An arginine in a loop of the target, the formate dehydrogenase F4B subunit from Rhizobiaceae, lies at the centre of the site studied here, where all three VH binding loops of an antibody Fv meet it. Nearby strands and helices complete the site.

Target sequence: MSTAADIEAYFDLVAAHQRRDPALTPLQAGILSGADLGIATDTRTFARALGIAHALVLRELAALVERDVGIRIIRRDERTMRVFYAFNSDG

Starting Fv: VH: QVQLQQSGPRLVRPSQTLSLTCAISGDSISSEKSTWSWIRQSPSRGLEWLGRTFYSDDWDNDYAVSVKSRITVNPDTSRNQFTLQLNSVTPEDTALYYCARQDSEDERNAFDYWGQGTLVTVSS VL: QSALTQPASVSGSPGQSITISCTGTSSDIGKYDYLTWYQQHPDKAPKVLLYYVSKRASGVSSRFSGSKSGNTASLTISGLQAEDQADYHCSSLNIDEEWVFGGGTKLTVL

This is the structural model for those sequences.
């Protein structure tokens, strides 16, 4: 299975989410896309997969939850600030 | 009652590896509400957090950037212990080393139980 | 250099109130509210006084209180007593999710 194919699928889905909701930042659309593809459903895993700061992912997820776009917080691990989330794209 | 019992004092030569052990009673090293840290204290630098091990869906670690290239913190679930391994030590690593529990229940996230401390001297 | 700055020493008389400051950059102290104060008597490990800025640990007297505004946290000890003579350390979770500490403050009760 090609890593390039997985990366392409991710970015294609990011673009699709942004076309449906232009107010999404690229990272917010990335969070939704990562959940859709099964890449990550928590902030620490997503940050590591993308090589980005966990604090940035936490900020973008918080903003995304405020928008009520089908993402739901499942649990938190306060030890690491790791936030587990679910995304229901059919709403 | 949670207690952390550390290895005794160490004299280590420069360039060698420091190894310390912390035994846990009254809690499980696998607790998903706790993390297990090493913190050291010296007159010149005060308290310094070095790193931790913890269980969150799998075993994981966080390390301070200042020691990240030299440090390993490993759990030993069969003995309910965790270890510090610090490679390539220098006299700057001379300190009183503590193990400590970080408890995150009720947003605490503080080091609420500490071992007794282990004096480590790095000297030729 | 410590990531968080505390005064090296503070003194007070029995019955007085004193305040110990703890200041850092936005990255070191301004990102999260996991701000903890520890008390350390000679030859002892640190003991939690306050966590999450202002919450008292179990068994800690209400004479200890804490606050944080911007990038500065404060520990206030009212009704100072002889046994309060100790070192006091602040710590915070920084933006990189490392615990950073202040340099410590020696409190002398005169």
């Amino acid at each position: 299975m090609s890593t390039a194919a997985d990366i392409e699928a991710y970015f294609d889905l990011v673009a699709a989410h942004q076309r449906r909701d232009p107010a999404l930042t690229p990272l917010q659309a990335g969070i939704l896309s990562g959940a859709d593809l099964g890449i990550a459903t928590d902030t620490r895993t997503f940050a590591r997969a993308l090589g980005i700061a966990h604090a940035l992912v936490l900020r973008e997820l918080a903003a995304l939850v405020e928008r009520d776009v089908g993402i739901r917080i499942i649990r938190r691990d306060e030890r690491t600030m790791r936030v587990f989330y679910a995304f229901n794209s059919d709403g | 009652q949670v207690q952390l019992q550390q290895s005794g004092p160490r004299l280590v030569r420069p360039s060698q590896t420091l190894s310390l052990t912390c035994a846990i009673s009254g809690d499980s090293i696998s607790s998903e509400k706790s993390t297990w840290s090493w913190i050291r204290q010296s007159p010149s630098r005060g308290l310094e957090w070095l790193g931790r091990t913890f269980y969150s869906d799998d075993w994981d670690n966080d390390y301070a950037v200042s020691v990240k290239s030299r440090i390993t913190v490993n759990p030993d679930t069969s003995r309910n212990q965790f270890t510090l391994q610090l490679n390539s030590v220098t006299p700057e690593d001379t300190a009183l080393y503590y193990c400590a529990r970080q408890d995150s229940e009720d947003e605490r996230n503080a080091f609420d139980y500490w071992g007794q401390g282990t004096l480590v001297t790095v000297s030729s | 250099q410590s990531a968080l700055t505390q005064p090296a020493s503070v003194s007070g008389s029995p019955g007085q109130s004193i305040t110990i400051s703890c200041t850092g950059t936005s990255s070191d102290i301004g990102k999260y509210d996991y701000l903890t104060w520890y008390q350390q008597h000679p030859d002892k490990a640190p003991k939690v006084l306050l966590y999450y800025v202002s919450k008292r640990a179990s068994g800690v007297s209400s004479r200890f209180s804490g606050s944080k505004s911007g990038n500065t946290a404060s520990l206030t000890i009212s009704g100072l007593q002889a046994e309060d003579q100790a070192d006091y350390h602040c710590s915070s979770l920084n933006i990189d999710e490392e615990w950073v500490f202040g340099g410590g403050t020696k409190l002398t009760v005169l």

The central arginine is target Arg79. Numbering is sequential along each chain, and binder residues are marked VH or VL. All structures and binding effects described here come from computation, not from experiment. Each mutant is compared with the parent sequence, the best design up to that point.

## Mutant 1: VL Leu93Tyr

VL Leu93, in CDR-L3, rests against target Met81. Replacing it with tyrosine is predicted to be advantageous, and this mutant becomes the parent sequence. The tyrosine keeps the methionine contact, although VL Glu97 loses its own. VL Tyr32 now reaches target Leu58, and VL Ile95 reaches target Ala55. The larger ring may fill the space beside the methionine better.

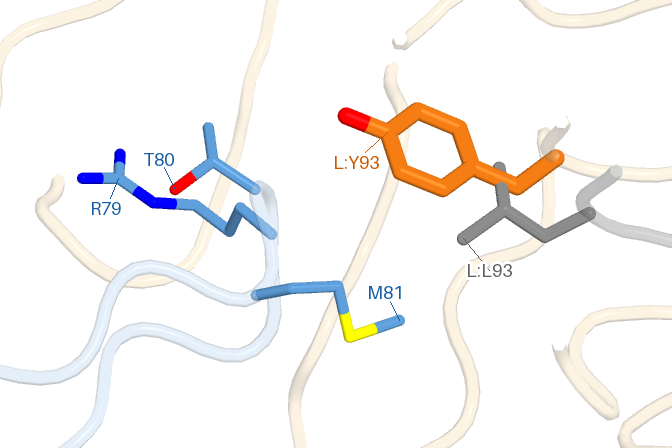
VL Leu93Tyr, with the old side chain in gray, the new one in orange, and target Arg79, Thr80 and Met81 in blue. Only one of the repeated predictions is pictured each time, with dashes for its possible hydrogen bonds; a bond that most other predictions lack is treated as absent in the text.

## Mutant 2: VH Phe54Arg

This edit puts arginine in place of VH Phe54, a CDR-H2 ring lying against target Thr80. It is predicted to be severely damaging. No reliable binding arrangement emerges, plausibly because a flexible positive side chain is a poor substitute for a nonpolar ring near target Arg44 and Arg79.

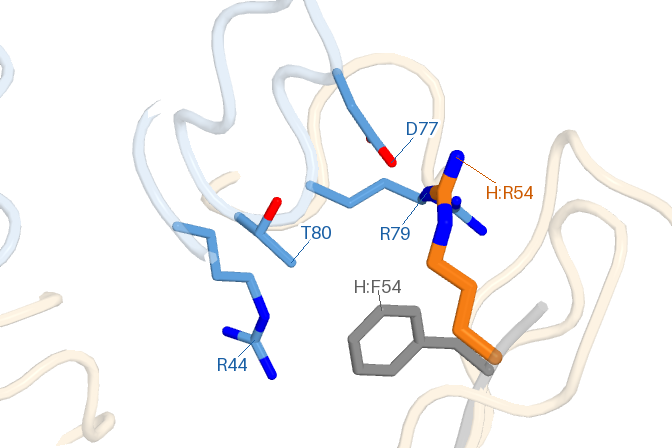
VH Phe54Arg laid onto the parent's pose, with target Arg44, Asp77, Arg79 and Thr80.

## Mutant 3: VH Asn109Lys

VH Asn109 in CDR-H3 hydrogen-bonds to the backbone of target Glu78. Lysine here is predicted to diminish binding. That bond survives, but VH Ser31 and VH Gln102 lose hydrogen bonds to target Arg79, and VH Ser56 loses its side-chain bond to target Arg82. The longer side chain probably disturbs the fit around the target loop.

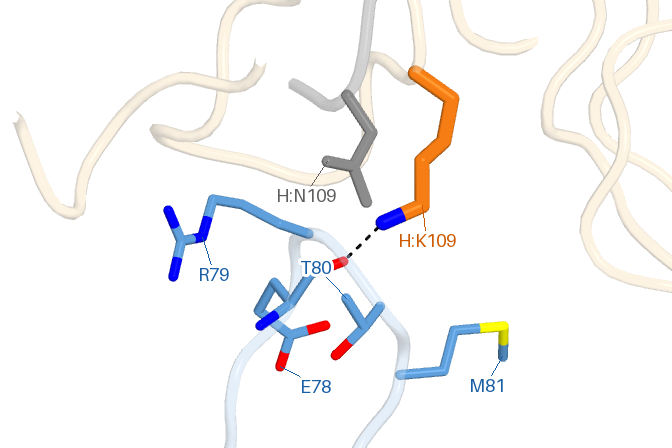
VH Asn109Lys beside target Glu78, Arg79, Thr80 and Met81.

## Mutant 4: VH Glu32Tyr

In CDR-H1, VH Glu32 hydrogen-bonds to target Arg79 through its backbone. A change to tyrosine is predicted to be tolerated, with no gain, so the parent sequence stands. The bond persists, as might be expected of a contact that does not use the side chain.

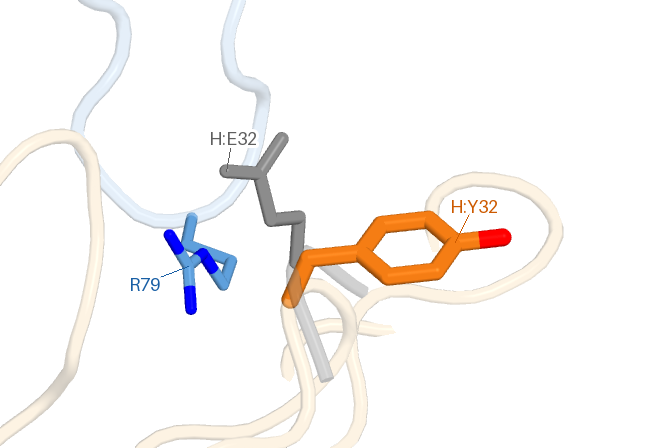
VH Glu32Tyr with target Arg79.

## Mutant 5: VL Tyr32Gly

Glycine removes the ring of VL Tyr32, which in CDR-L1 touches target Leu58 and Met81. The edit is predicted to diminish binding sharply, and the Fv can no longer be placed with confidence. Lost nonpolar contact and a more flexible loop could both contribute.

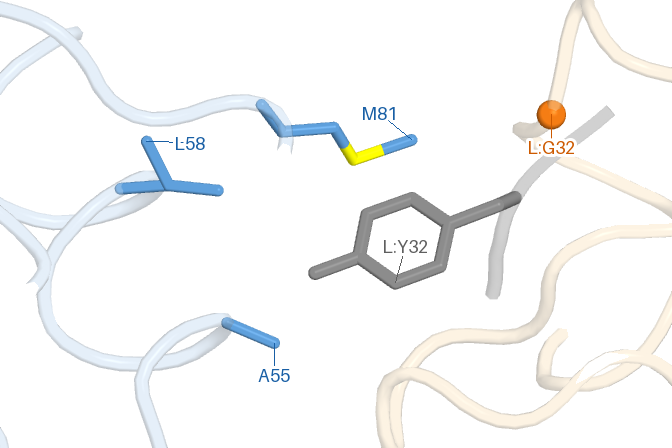
VL Tyr32Gly near target Ala55, Leu58 and Met81.

## Mutant 6: VL Tyr93Ser

VL Tyr93, introduced earlier against target Met81, is shortened to serine. This is predicted to be highly damaging, leaving the geometry of the complex uncertain. With tyrosine favored over both leucine and serine, the position appears to need bulk, for which a hydroxyl alone is no substitute.

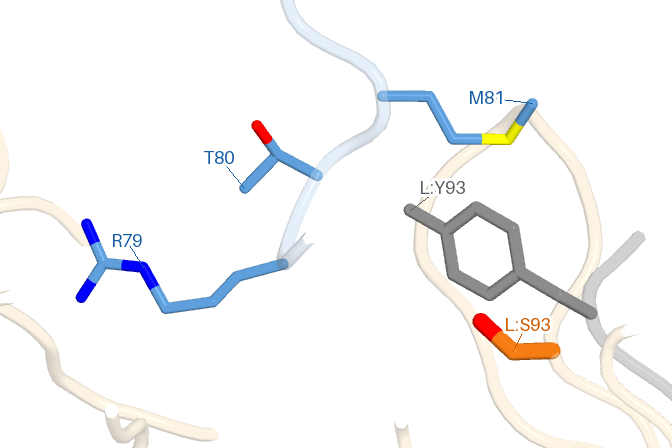
VL Tyr93Ser with target Arg79, Thr80 and Met81.

## Mutant 7: VH Thr35Ser

VH Thr35 in CDR-H1 leans on target Arg79, and serine takes away its methyl group. The predicted effect is neutral, and the edit is not kept. Serine only grazes the arginine, while contacts of VL Tyr32 with target Leu58 and of VL Ile95 with target Ala53 lapse. These seem to contribute little.

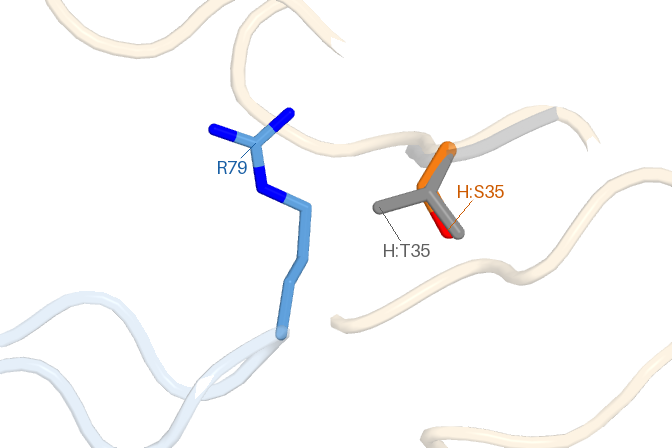
VH Thr35Ser next to target Arg79.

## Mutant 8: VH Ser34Thr

Threonine adds a methyl group to neighbouring VH Ser34, whose backbone bonds to target Arg79. Predicted binding is essentially unchanged, and the parent sequence is retained. The bond remains, and the same VL contacts with target Leu58 and Ala53 disappear. The main chain probably does the work at this position.

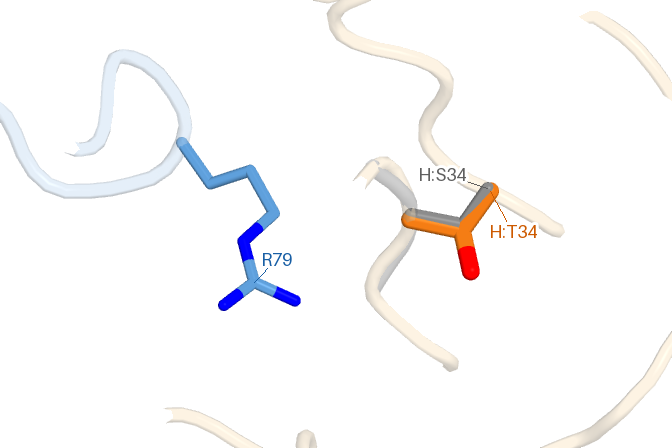
VH Ser34Thr alongside target Arg79.

## Mutant 9: VH Asp60Lys

VH Asp60 in CDR-H2 forms salt bridges with Arg44 and Arg48 on a target helix. Reversing its charge with lysine is predicted to diminish binding greatly. There is no dependable model of the bound state, but the likely cause is that attraction to these arginines turns into repulsion.

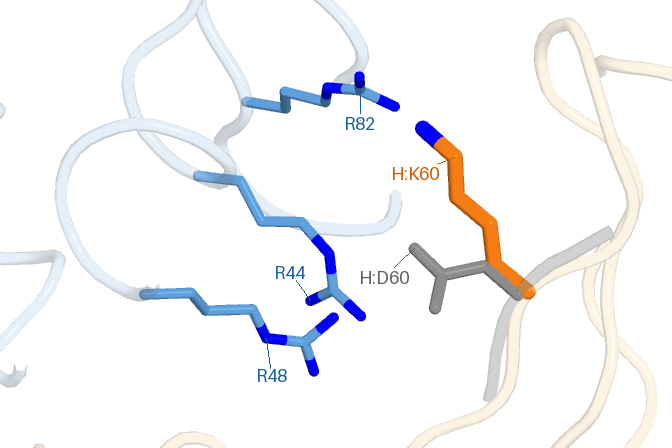
VH Asp60Lys laid onto the parent's pose, with target Arg44, Arg48 and Arg82.

## Mutant 10: VH Phe54Tyr

Tyrosine adds a hydroxyl to VH Phe54, the ring against target Thr80. The addition is predicted to be damaging. The ring holds its contact and the new side chain hydrogen-bonds to target Arg44, which also meets VL Glu97. However, that arginine loses its links to VH Asp60 and VH Asn61, and the VH Ser56 side chain releases target Arg82. The new bond seems to displace more useful ones.

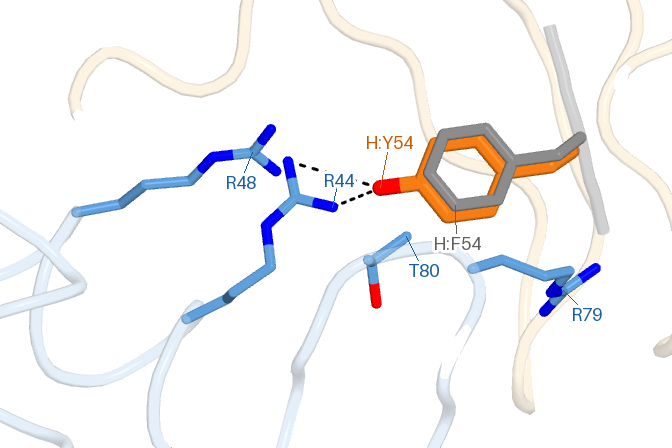
VH Phe54Tyr among target Arg44, Arg48, Arg79 and Thr80.

## Mutant 11: VH Phe54Asn

The same ring beside target Thr80 is exchanged for a small, polar asparagine. This edit is also predicted to diminish binding. Asparagine touches target Arg79 instead, and CDR-H2 contacts rearrange: VH Asp58 gains a salt bridge to target Arg82, but VH Arg52, VH Ser56 and VH Asn61 lose hydrogen bonds. Taken together, the substitutions suggest that a plain nonpolar ring best supports the surrounding polar network.

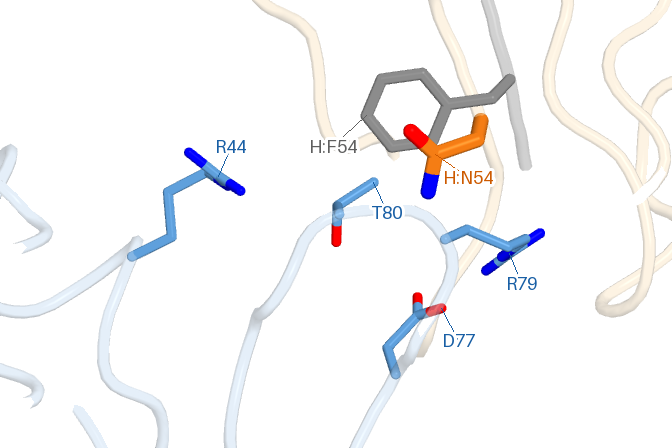
VH Phe54Asn with target Arg44, Asp77, Arg79 and Thr80.

## Mutant 12: VL Tyr34His

VL Tyr34 in CDR-L1 sits against target Met81. Histidine is predicted to be tolerated here, though it is not carried forward. It preserves the methionine contact, while VL Tyr32 parts from target Leu58. A smaller aromatic ring apparently serves about as well.

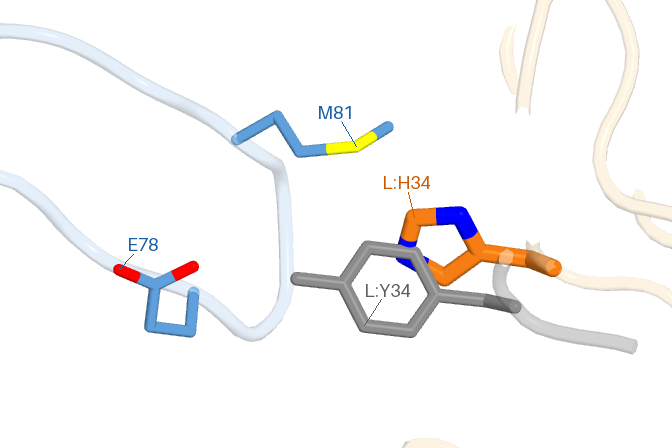
VL Tyr34His beside target Glu78 and Met81.

## Mutant 13: VH Ser56Val

VH Ser56 in CDR-H2 hydrogen-bonds to the target strand residues Asp77 and Arg82, and its backbone also bonds to the latter. Valine is predicted to be strongly damaging, and no trustworthy pose results. Its branched side chain lacks a hydroxyl and may crowd this polar spot.

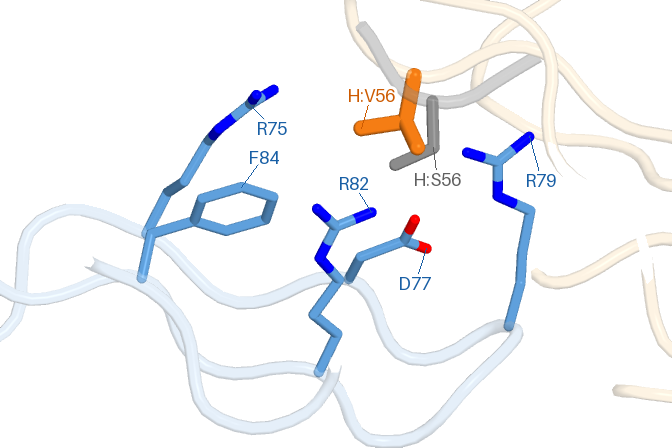
VH Ser56Val with target Arg75, Asp77, Arg79, Arg82 and Phe84.

## Mutant 14: VH Glu107Ile

VH Glu107 in CDR-H3 touches target Glu78, bringing negative charges together. Substituting isoleucine is predicted to boost binding, and the edit joins the parent sequence. Isoleucine makes no lasting contact with the target, but VH Arg108 now forms a salt bridge with target Glu78. Relief of repulsion and this new pairing probably outweigh the losses, which include the bond from VH Gln102 to target Arg79.

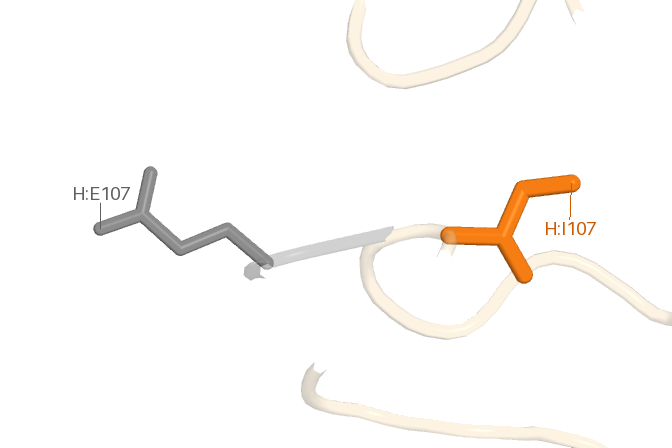
VH Glu107Ile, with the old binder laid onto the new pose and no target residue close enough to be drawn.

## Mutant 15: VL Tyr34Leu

In the current parent sequence, VL Tyr34 contacts target Met81 and Glu78 and hydrogen-bonds to the glutamate. With leucine in its place, predicted binding falls steeply and the bound arrangement is unresolved. Since histidine is tolerated, albeit in the previous parent, the position seems to favor a flat ring with a polar group over hydrophobicity alone.

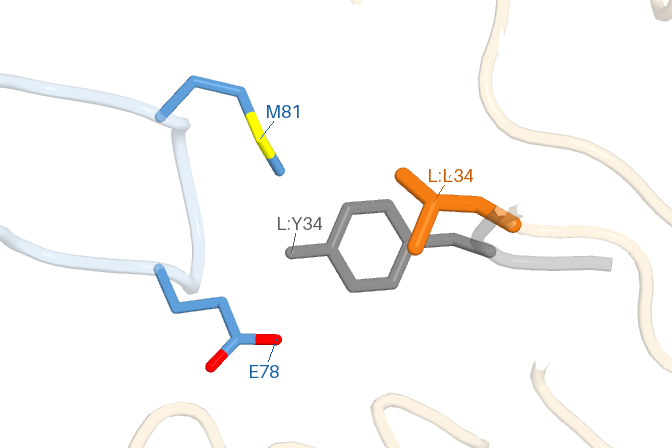
VL Tyr34Leu laid onto the parent's pose, with target Glu78 and Met81.

## Mutant 16: VH Lys33Ala

VH Lys33 in CDR-H1 makes only glancing contact with target Arg79. Trimming it to alanine is predicted to be very damaging, with no convincing placement of the Fv. The interface contacts do not explain this result; the lysine may help to shape its own loop.

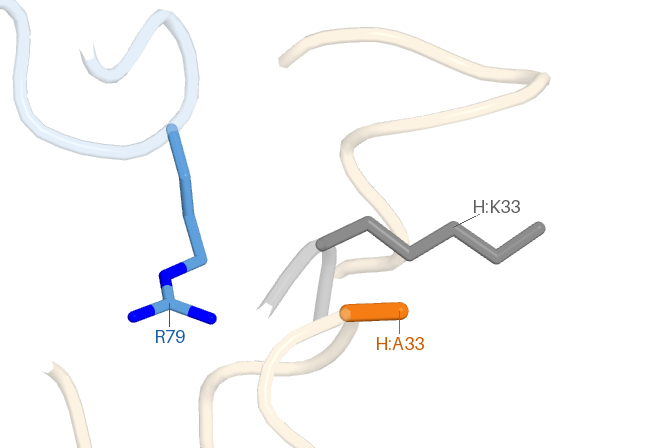
VH Lys33Ala near target Arg79.

## Mutant 17: VH Asp58Phe

VH Asp58 in CDR-H2 has no consistent contact with the target. Phenylalanine at this position is predicted to be advantageous and is carried into the parent sequence. The ring lies against target Arg44, Thr45 and Arg48, while VH Phe54 gains contact with target Arg44. Covering the nonpolar parts of these helical residues apparently repays the loss of salt bridges to target Arg48 and Arg75 and of a hydrogen bond to target Asp77.

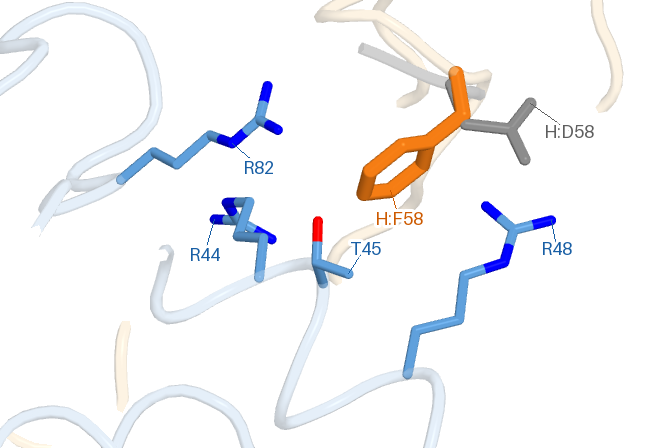
VH Asp58Phe, with the old binder laid onto the new pose, beside target Arg44, Thr45, Arg48 and Arg82.

## Mutant 18: VH Phe58Tyr

VH Phe58, resting on target Arg44, Thr45 and Arg48, becomes tyrosine. The edit is predicted to be neutral, so phenylalanine stays. Tyrosine hydrogen-bonds to the side chain and backbone of target Thr45 and touches target Arg48 and Arg82. It seems to trade one set of contacts for another of similar value.

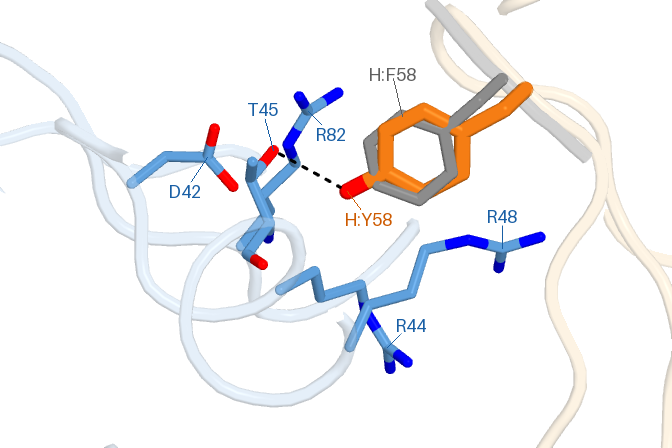
VH Phe58Tyr with target Asp42, Arg44, Thr45, Arg48 and Arg82.

## The resulting design

The best design overall combines VL Leu93Tyr, VH Glu107Ile and VH Asp58Phe. It is predicted to bind far better than the starting Fv, and its interface is modelled with confidence.

Final sequence: VH: QVQLQQSGPRLVRPSQTLSLTCAISGDSISSEKSTWSWIRQSPSRGLEWLGRTFYSDFWDNDYAVSVKSRITVNPDTSRNQFTLQLNSVTPEDTALYYCARQDSEDIRNAFDYWGQGTLVTVSS VL: QSALTQPASVSGSPGQSITISCTGTSSDIGKYDYLTWYQQHPDKAPKVLLYYVSKRASGVSSRFSGSKSGNTASLTISGLQAEDQADYHCSSYNIDEEWVFGGGTKLTVL

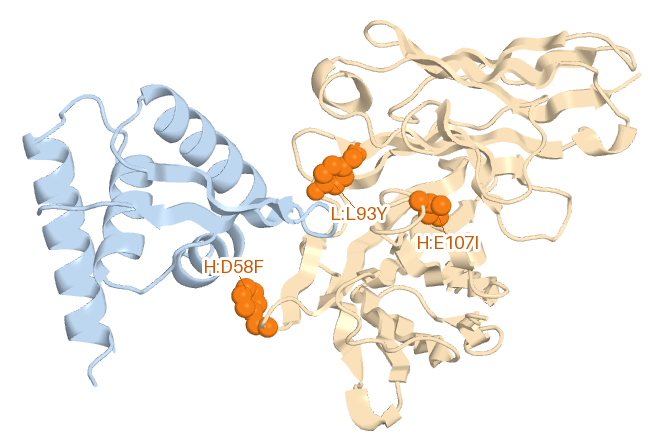
The whole final complex, with the target in pale blue, the binder in pale orange and the side chains that differ from the start as orange spheres.

## What the predictions favor

The predictions favor a binder that holds target Arg79 through backbone hydrogen bonds and surrounds target Met81 with aromatic rings. Tyrosine is the preferred residue tested at VL 93, tyrosine or histidine suits VL 34, and VL Tyr32 is best retained. The side chains at VH 32, 34 and 35 allow some latitude, whereas VH Lys33 appears important despite its slight contact.

Facing target Arg44, Arg48 and Arg82, the favored CDR-H2 has phenylalanine at VH 54, a small hydrogen-bonding serine at VH 56, an aromatic ring at VH 58 and an acid at VH 60. Near target Glu78, the models prefer an uncharged residue at VH 107, with VH Arg108 supplying the salt bridge and VH Asn109 bonding to the target backbone.

The predictions argue against positive charge at VH 54, 60 or 109, an acid at VH 107, added polarity at VH 54, nonpolar branching at VH 56, and removal of the VL rings around the target methionine.